# Editing a minibinder against a Paracoccaceae tail protein

The target was a tail protein from Paracoccaceae, possibly a single domain of it.

Target sequence: MAVPHLNRALVLEGLQRVADGAGGFSETWVALGTIWGEVSPGNGAGATDEEIRTSAVPFKITVRGAASGAPSRPVAGQRFRDGARVFRILSVTERDASGRFLICMAREEEPV

Starting binder sequence: QIVERPVIIITKKGIPPGYLKFLSSKKNRKKVAKAFRKAKKKILKLKDEKKIKKIAEKIAKKYDVKVDEVKVDIEDDGSVIIEFIRILPQ

Backbone model:
């Protein structure tokens, strides 16, 4: 298996609840770290008819593995930011049993 | 804390230059690149993560590359991944 081209510096962001001072909370995206990854568009193989019709096929983002619980280890619900482009992480799997790389399936969202 | 994890990937074909620009200041970038390119053949032949880690640490120290931890992995195809973990204030 070829070593991925980890040529994009991706900011990993997570949601943090912040008290608003009026007894409520807001959620804000907080940078957790910068990791290098390969961003590849997903292909249509195995996509549902709806995904193809709406162009909702997710991106495949490959990054270095990190220990479970490490601050820079991506988890579903977090997002990658690459400049103005934002990719919400849908799933994270190990590329192989060695755990040296993670495959993050992510959907690109409109920039906010 | 914020964690940065720049990497270089060393293969038989070389070290893609994009990896090297993230390791050091603009001042030292050419020196770091030269040092890793000079060490490439030895790194690929060593097949010993601990020895490769020491080489990378010496280059980082010599050229003032900020690093808190160096992690080395050798892939099945012989490629060597060197990761420079930096912990930054938030």
């Amino acid at each position: 298996m070829a070593v991925p081209h980890l040529n994009r510096a991706l900011v990993l962001e997570g949601l943090q609840r912040v008290a608003d001072g009026a007894g409520g909370f807001s959620e804000t995206w907080v940078a957790l770290g910068t990791i290098w990854g390969e961003v590849s568009p997903g292909n249509g193989a195995g996509a549902t008819d709806e995904e193809i019709r709406t162009s909702a096929v997710p991106f495949k983002i490959t990054v270095r593995g990190a220990a479970s619980g490490a601050p820079s280890r991506p988890v579903a619900g977090q997002r990658f930011r690459d400049g103005a482009r934002v990719f919400r992480i849908l799933s994270v799997t190990e590329r192989d049993a060695s755990g040296r790389f993670l495959i993050c399936m992510a959907r690109e969202e409109e920039p906010v | 804390q914020i964690v940065e994890r720049p990497v270089i990937i060393i293969t038989k074909k070389g070290i893609p230059p994009g990896y090297l620009k993230f390791l050091s200041s603009k001042k030292n970038r050419k020196k770091v690149a030269k040092a890793f390119r000079k060490a490439k053949k030895k790194i690929l032949k060593l097949k010993d993560e601990k020895k490769i880690k020491k080489i990378a640490e010496k280059i980082a120290k010599k050229y003032d590359v900020k690093v808190d931890e160096v992690k080395v992995d050798i892939e099945d195809d012989g490629s060597v991944i060197i990761e420079f973990i930096r912990i930054l204030p938030q």

Nothing was measured at the bench: the structures and all effects on binding are computed predictions.

## 1. Glu4 to Asp

Changing Glu4 to Asp, in the binder's first strand, improved predicted binding over the starting design. Glu had only grazed target Thr34, whereas the shorter Asp lay against it and hydrogen-bonded to its backbone. Binder Val3 lost its own backbone hydrogen bond to Thr34, apparently an affordable trade. This variant became the baseline, the design on which further edits were made.

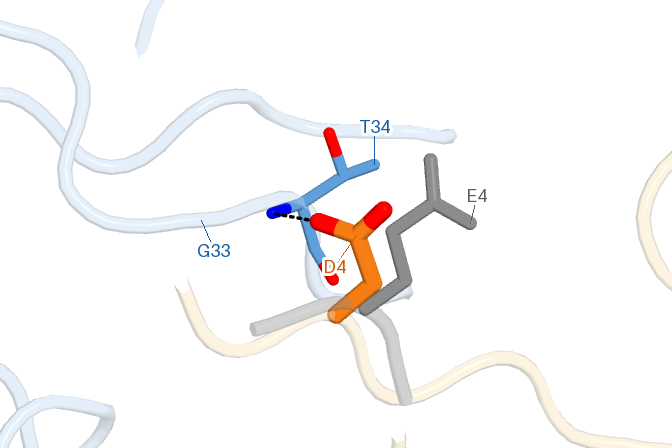
Glu4 to Asp beside target Gly33 and Thr34, with the old side chain gray, the new one orange and target residues blue. Throughout, dashed lines are the polar contacts of just the one model drawn; the text counts only contacts that most of the models share.

## 2. Phe22 to Leu

In the binder's first helix, Phe22 to Leu was predicted to stabilize the complex. Phe had touched target Ala9 and Trp36; Leu kept Trp36 and exchanged Ala9 for Thr34. Binder Tyr19 also reached Trp36, suggesting that the smaller side chain let the helix settle against this ring. Binder Pro6 lost contact with Trp36, Val7 with target Leu6, and Glu49 its salt bridge to target Arg100. The edit was carried forward.

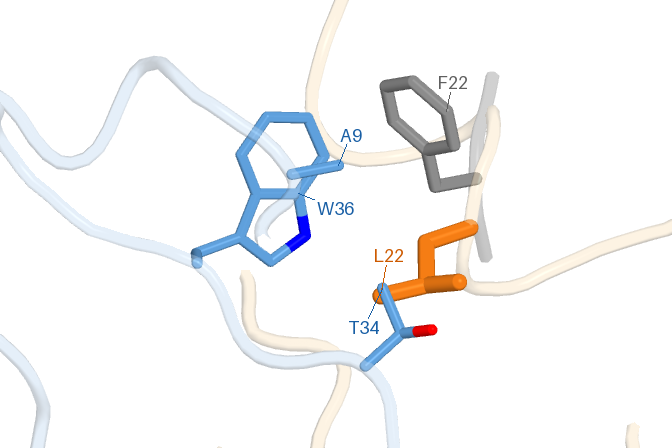
Phe22 to Leu with target Ala9, Thr34 and Trp36.

## 3. Val3 to Asn

Binder Val3 to Asn was expected to hurt binding badly. In the first strand, Val had paired its backbone with target Leu32 and rested against target Ser72. With Asn, the binder could not be placed reliably. Valine favors strands and asparagine much less so, which may have undermined the pairing.

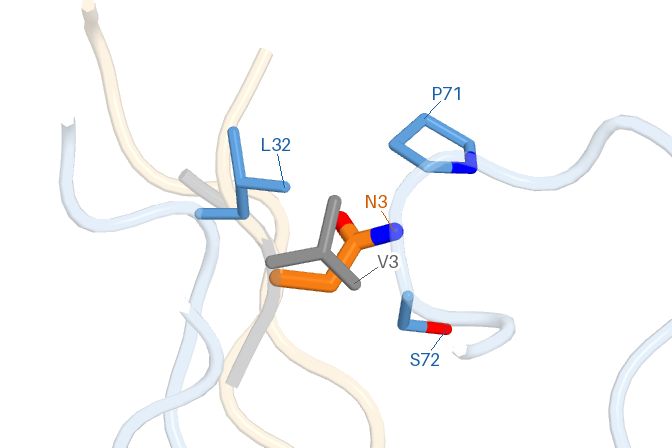
Binder Val3 to Asn near target Leu32, Pro71 and Ser72.

## 4. Glu75 to Arg

Predicted binding fell sharply with Glu75 to Arg, in the binder's third strand. Glu had contacted target Val3 and formed a salt bridge with target Arg100. The variant had no dependable binding position, plausibly because the edit set one positive charge against another.

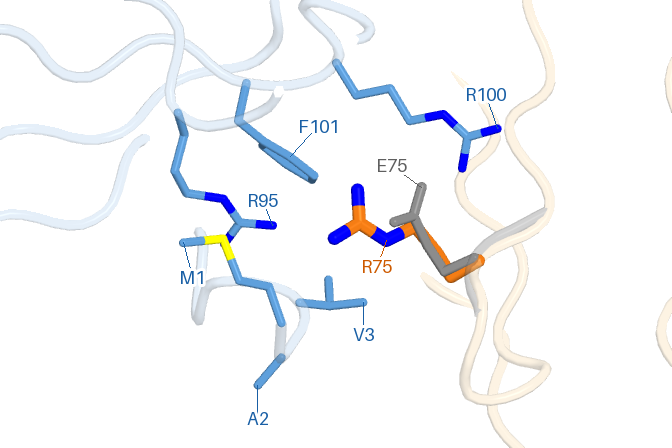
Glu75 to Arg, laid onto the earlier design's pose, with target Val3, Arg95, Arg100 and Phe101.

## 5. Asp77 to Gln

The binder loop edit Asp77 to Gln was predicted to destabilize the complex greatly. Asp had only brushed target Val3, and Gln made no consistent target contact. However, the salt bridge from binder Glu75 to target Arg100 disappeared. Asp77 may have mattered indirectly, by shaping the loop or adding negative charge nearby.

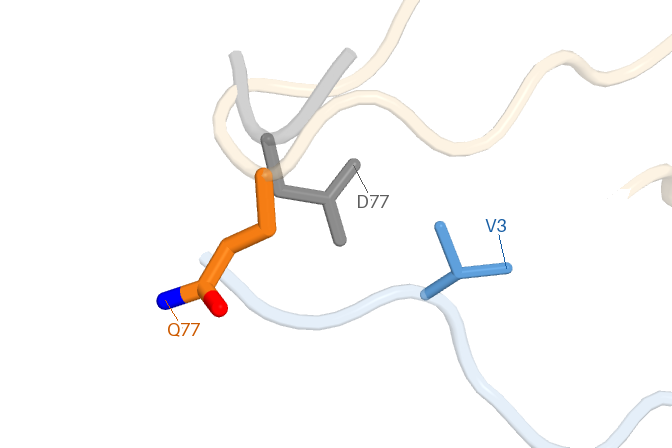
Asp77 to Gln near target Val3.

## 6. Asp4 to Gln

Asp4 to Gln was predicted to diminish binding severely. The longer, neutral Gln lost the hydrogen bond to the backbone of target Thr34 and hardly reached that residue. Other binder contacts loosened too: Arg5 with target Ser72, Tyr19 with Trp36, and Leu22 with Thr34. Binder Val3 regained its backbone bond to Thr34 and binder Ile81 touched target Val3, evidently without compensating.

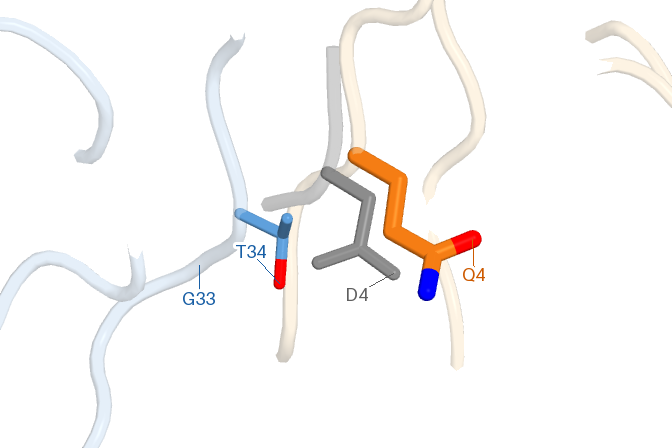
Asp4 to Gln beside target Gly33 and Thr34.

## 7. Ser79 to Trp

In the binder's fourth strand, Ser79 to Trp greatly reduced predicted binding. Ser had been in marginal contact with target Val3, and the variant's placement on the target was uncertain. There was probably too little room for an indole ring beside the target's N-terminal segment.

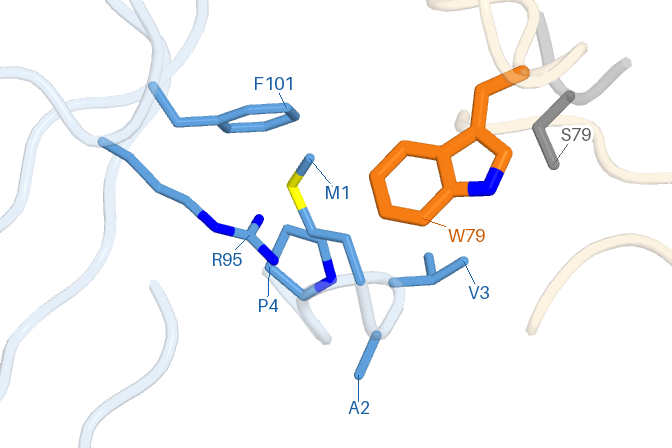
Ser79 to Trp among target Met1, Ala2, Val3, Pro4, Arg95 and Phe101.

## 8. Gln1 to Asn

Shortening the binder's first residue, Gln1 to Asn, was expected to hurt binding. Gln had skimmed target Leu32 and Pro71, while Asn skimmed only Leu32. Binder Asp73 actually gained a salt bridge to target Arg100, so the contacts gave no clear explanation.

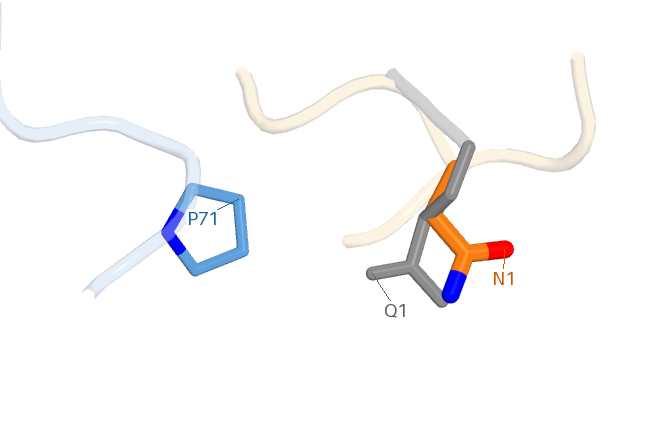
Gln1 to Asn near target Pro71.

## 9. Ile74 to Trp

Ile74 to Trp, in the binder's third strand, was predicted to destabilize the complex markedly. Ile74 had hydrogen-bonded to target Arg100 through its backbone alone, and the variant found no convincing pose. The side chain probably faced into the binder, where a bulky ring could distort the strand.

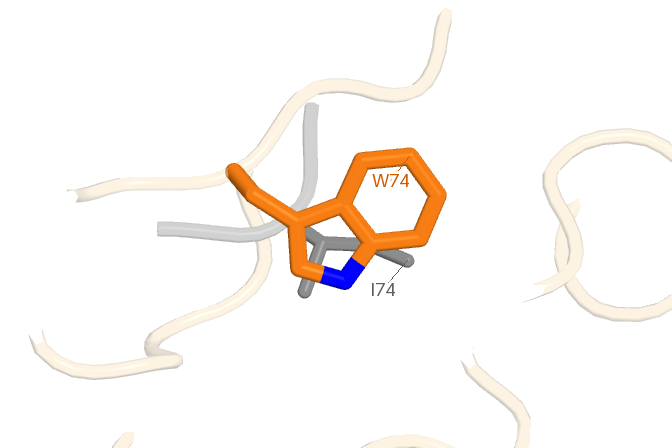
Ile74 to Trp, with no target residue close enough to be drawn.

## 10. Val7 to Leu

Val7 to Leu, in the binder's second strand, was predicted to boost binding. Both side chains rested against target Trp36, though the longer Leu may have fitted the ring better. Binder Asp73 gained contact with target Arg64, and Glu75 with target Phe101, while binder Ile9 left target Val3 and Leu6. The benefit may therefore have come from a small shift of the whole interface. This variant became the baseline.

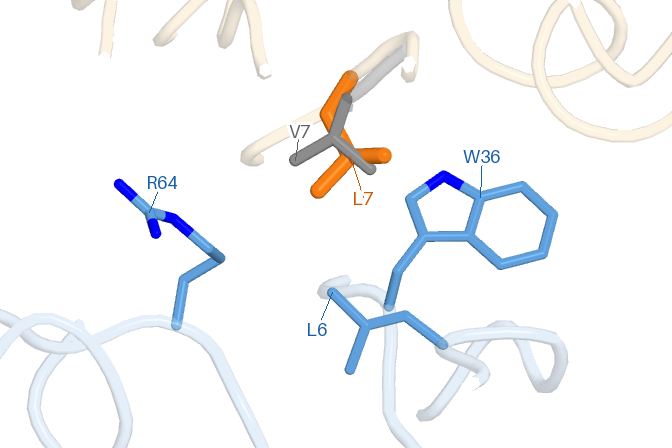
Val7 to Leu with target Leu6, Trp36 and Arg64.

## 11. Leu22 to Ser

Predicted binding was reduced by Leu22 to Ser. The small, polar Ser still met target Trp36 but no longer reached Thr34. Phe had also missed Thr34, so this helix position seemed to suit a medium-sized hydrophobic side chain that spanned both target residues.

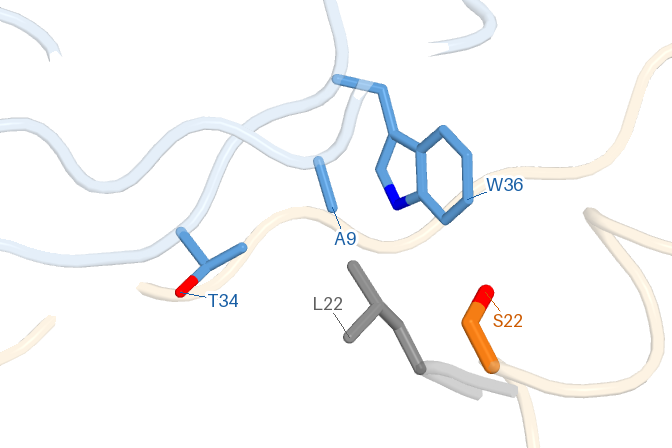
Leu22 to Ser with target Ala9, Thr34 and Trp36.

## 12. Tyr19 to Phe

Removing a hydroxyl from the binder's first helix, Tyr19 to Phe, was expected to hurt binding. The ring remained against target Leu6 and Trp36, but the hydrogen bond to the Leu6 backbone was gone. With the other contacts preserved, that bond was the likely source of tyrosine's advantage.

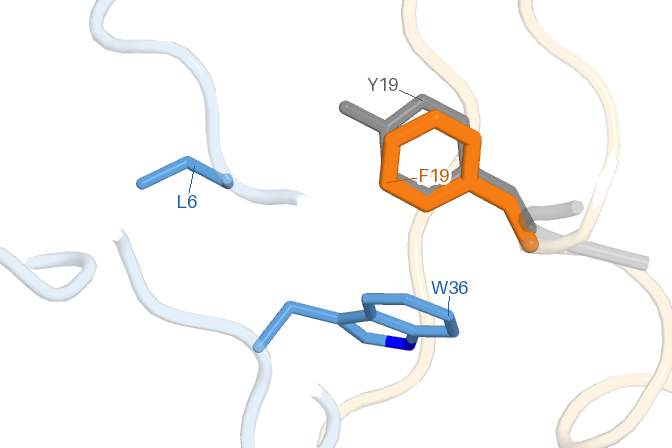
Tyr19 to Phe against target Leu6 and Trp36.

## 13. Glu83 to Leu

Glu83 to Leu, in the binder's fourth strand, was predicted to diminish binding drastically. Glu had lain along target Arg64 and formed a salt bridge with it. The Leu variant could not be docked with confidence. Binder Arg5 and Lys71 had both sat near Arg64, so removing the acid probably left a cluster of positive charge poorly balanced.

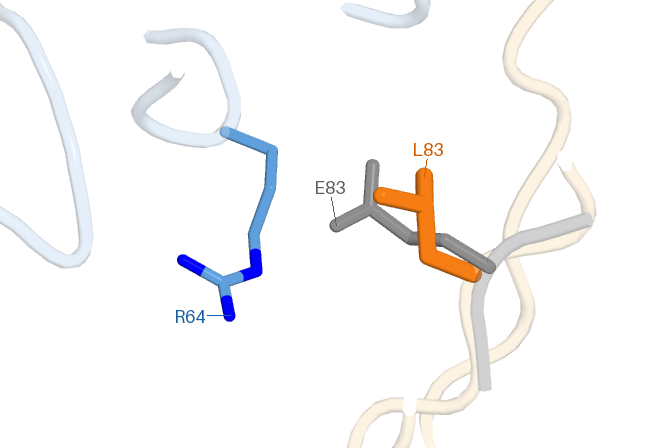
Glu83 to Leu beside target Arg64.

## 14. Asp4 to Glu

Restoring the original residue, Asp4 to Glu, reduced predicted binding. This time Glu kept the hydrogen bond to the backbone of target Thr34, added another to that residue, and lay against both Gly33 and Thr34. Binder Arg5, however, lost contact with target Ser72. The richer local contacts did not explain the outcome, though the longer side chain may have nudged its neighbor out of place.

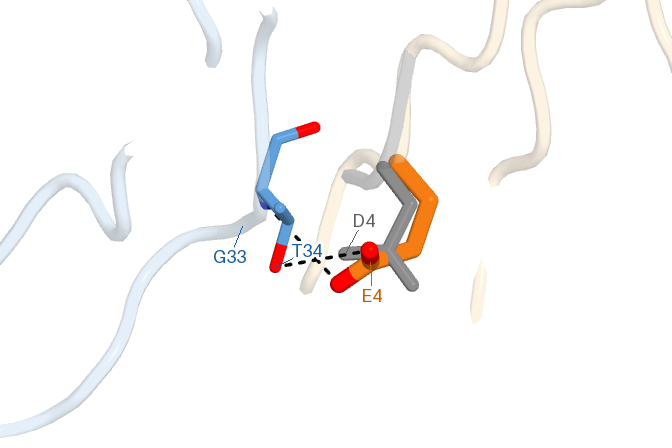
Asp4 to Glu beside target Gly33 and Thr34.

## 15. Asp4 to Phe

Asp4 to Phe was predicted to destabilize the complex. The ring leaned on target Thr34 but could not replace Asp's hydrogen bond, and binder Ile2 lost contact with target Leu32. Gains elsewhere apparently fell short: binder Val3 hydrogen-bonded to the Thr34 backbone, Arg5 hydrogen-bonded to target Ser72, and Leu7 touched target Leu6.

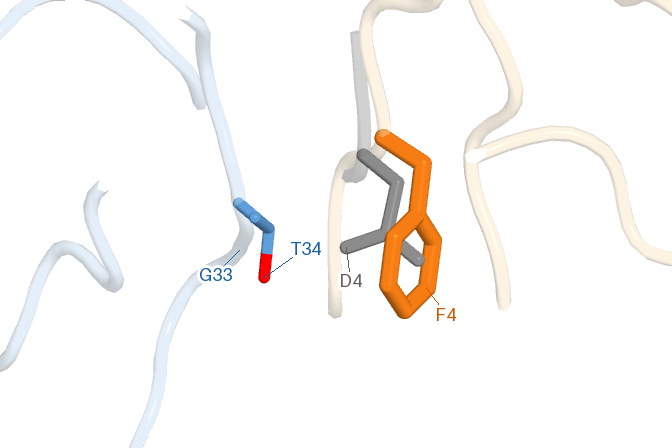
Asp4 to Phe beside target Gly33 and Thr34.

## 16. Asp4 to Thr

Asp4 to Thr was expected to hurt binding considerably. Thr made only glancing contact with target Thr34 and no hydrogen bond to its backbone. Binder Ile2 again left target Leu32, although Arg5 gained a hydrogen bond to the backbone of target Arg64. Taken together, the variants at position 4 suggested that both Asp's short reach and its carboxylate mattered.

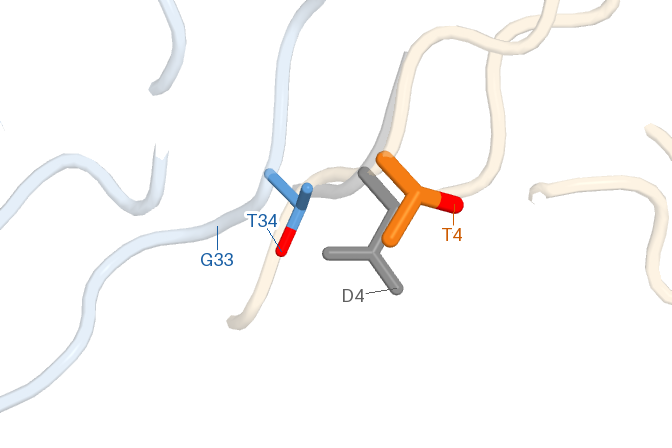
Asp4 to Thr beside target Gly33 and Thr34.

## 17. Lys71 to Arg

Lys71 to Arg, in the binder's third strand, left predicted binding essentially unchanged. Arg added a hydrogen bond to the backbone of target Gly65 but, like Lys, held a positive charge near target Arg64. The new bond brought no evident benefit, and the baseline kept Lys.

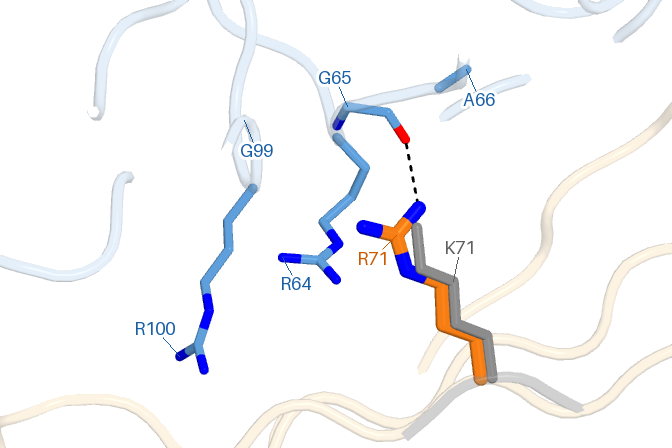
Lys71 to Arg near target Arg64, Gly65, Ala66 and Arg100.

## 18. Ile74 to Leu

With Ile74 to Leu, predicted binding stayed about the same. The backbone hydrogen bond to target Arg100 survived, and binder Lys71 was no longer close to target Arg64. Unlike Trp, a side chain of the same size as Ile seemed easy to accommodate. The baseline retained Ile.

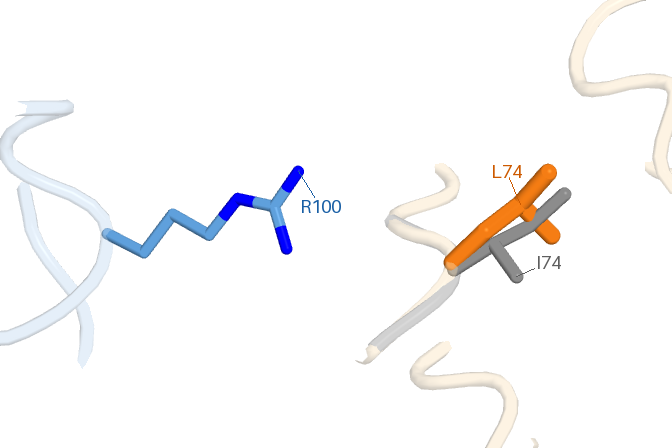
Ile74 to Leu near target Arg100.

## The final design and what the target wants

The best design was the variant from trial 10, carrying Glu4 to Asp, Phe22 to Leu and Val7 to Leu. Its interface was modelled with confidence, and its predicted binding was greatly improved over the start.

Final binder sequence: QIVDRPLIIITKKGIPPGYLKLLSSKKNRKKVAKAFRKAKKKILKLKDEKKIKKIAEKIAKKYDVKVDEVKVDIEDDGSVIIEFIRILPQ

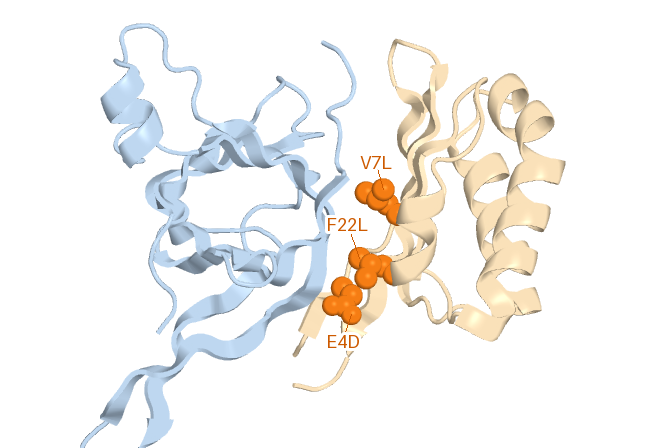
The whole final complex, with the target pale blue, the binder pale orange and the side chains that differ from the start as orange spheres.

The predictions favored a binder strand paired with the target strand from Leu32 to Thr34, through the backbones of binder Val3 and Arg5. Position 3 did far better with strand-forming Val than with Asn. Position 4 preferred Asp, hydrogen-bonded to the Thr34 backbone, over Glu and Phe, and especially over Gln and Thr.

Around target Trp36, they favored well-fitted hydrophobic side chains: Leu at binder positions 7 and 22, and Tyr at 19, whose hydroxyl reached the backbone of target Leu6.

Facing target Arg64 and Arg100, they favored acids. Binder Asp73, Glu75 and Glu83 supplied the salt bridges, with Ile81 lying against target Arg64 and Phe101. Binder position 74 contributed its backbone and accepted Ile or Leu, while position 71 accepted Lys or Arg.

The predictions argued against reversing the charge at binder position 75, removing it at 83, or putting Trp at 74 or 79. They also favored keeping Asp77 and Gln1, even though both lay at the very edge of the interface.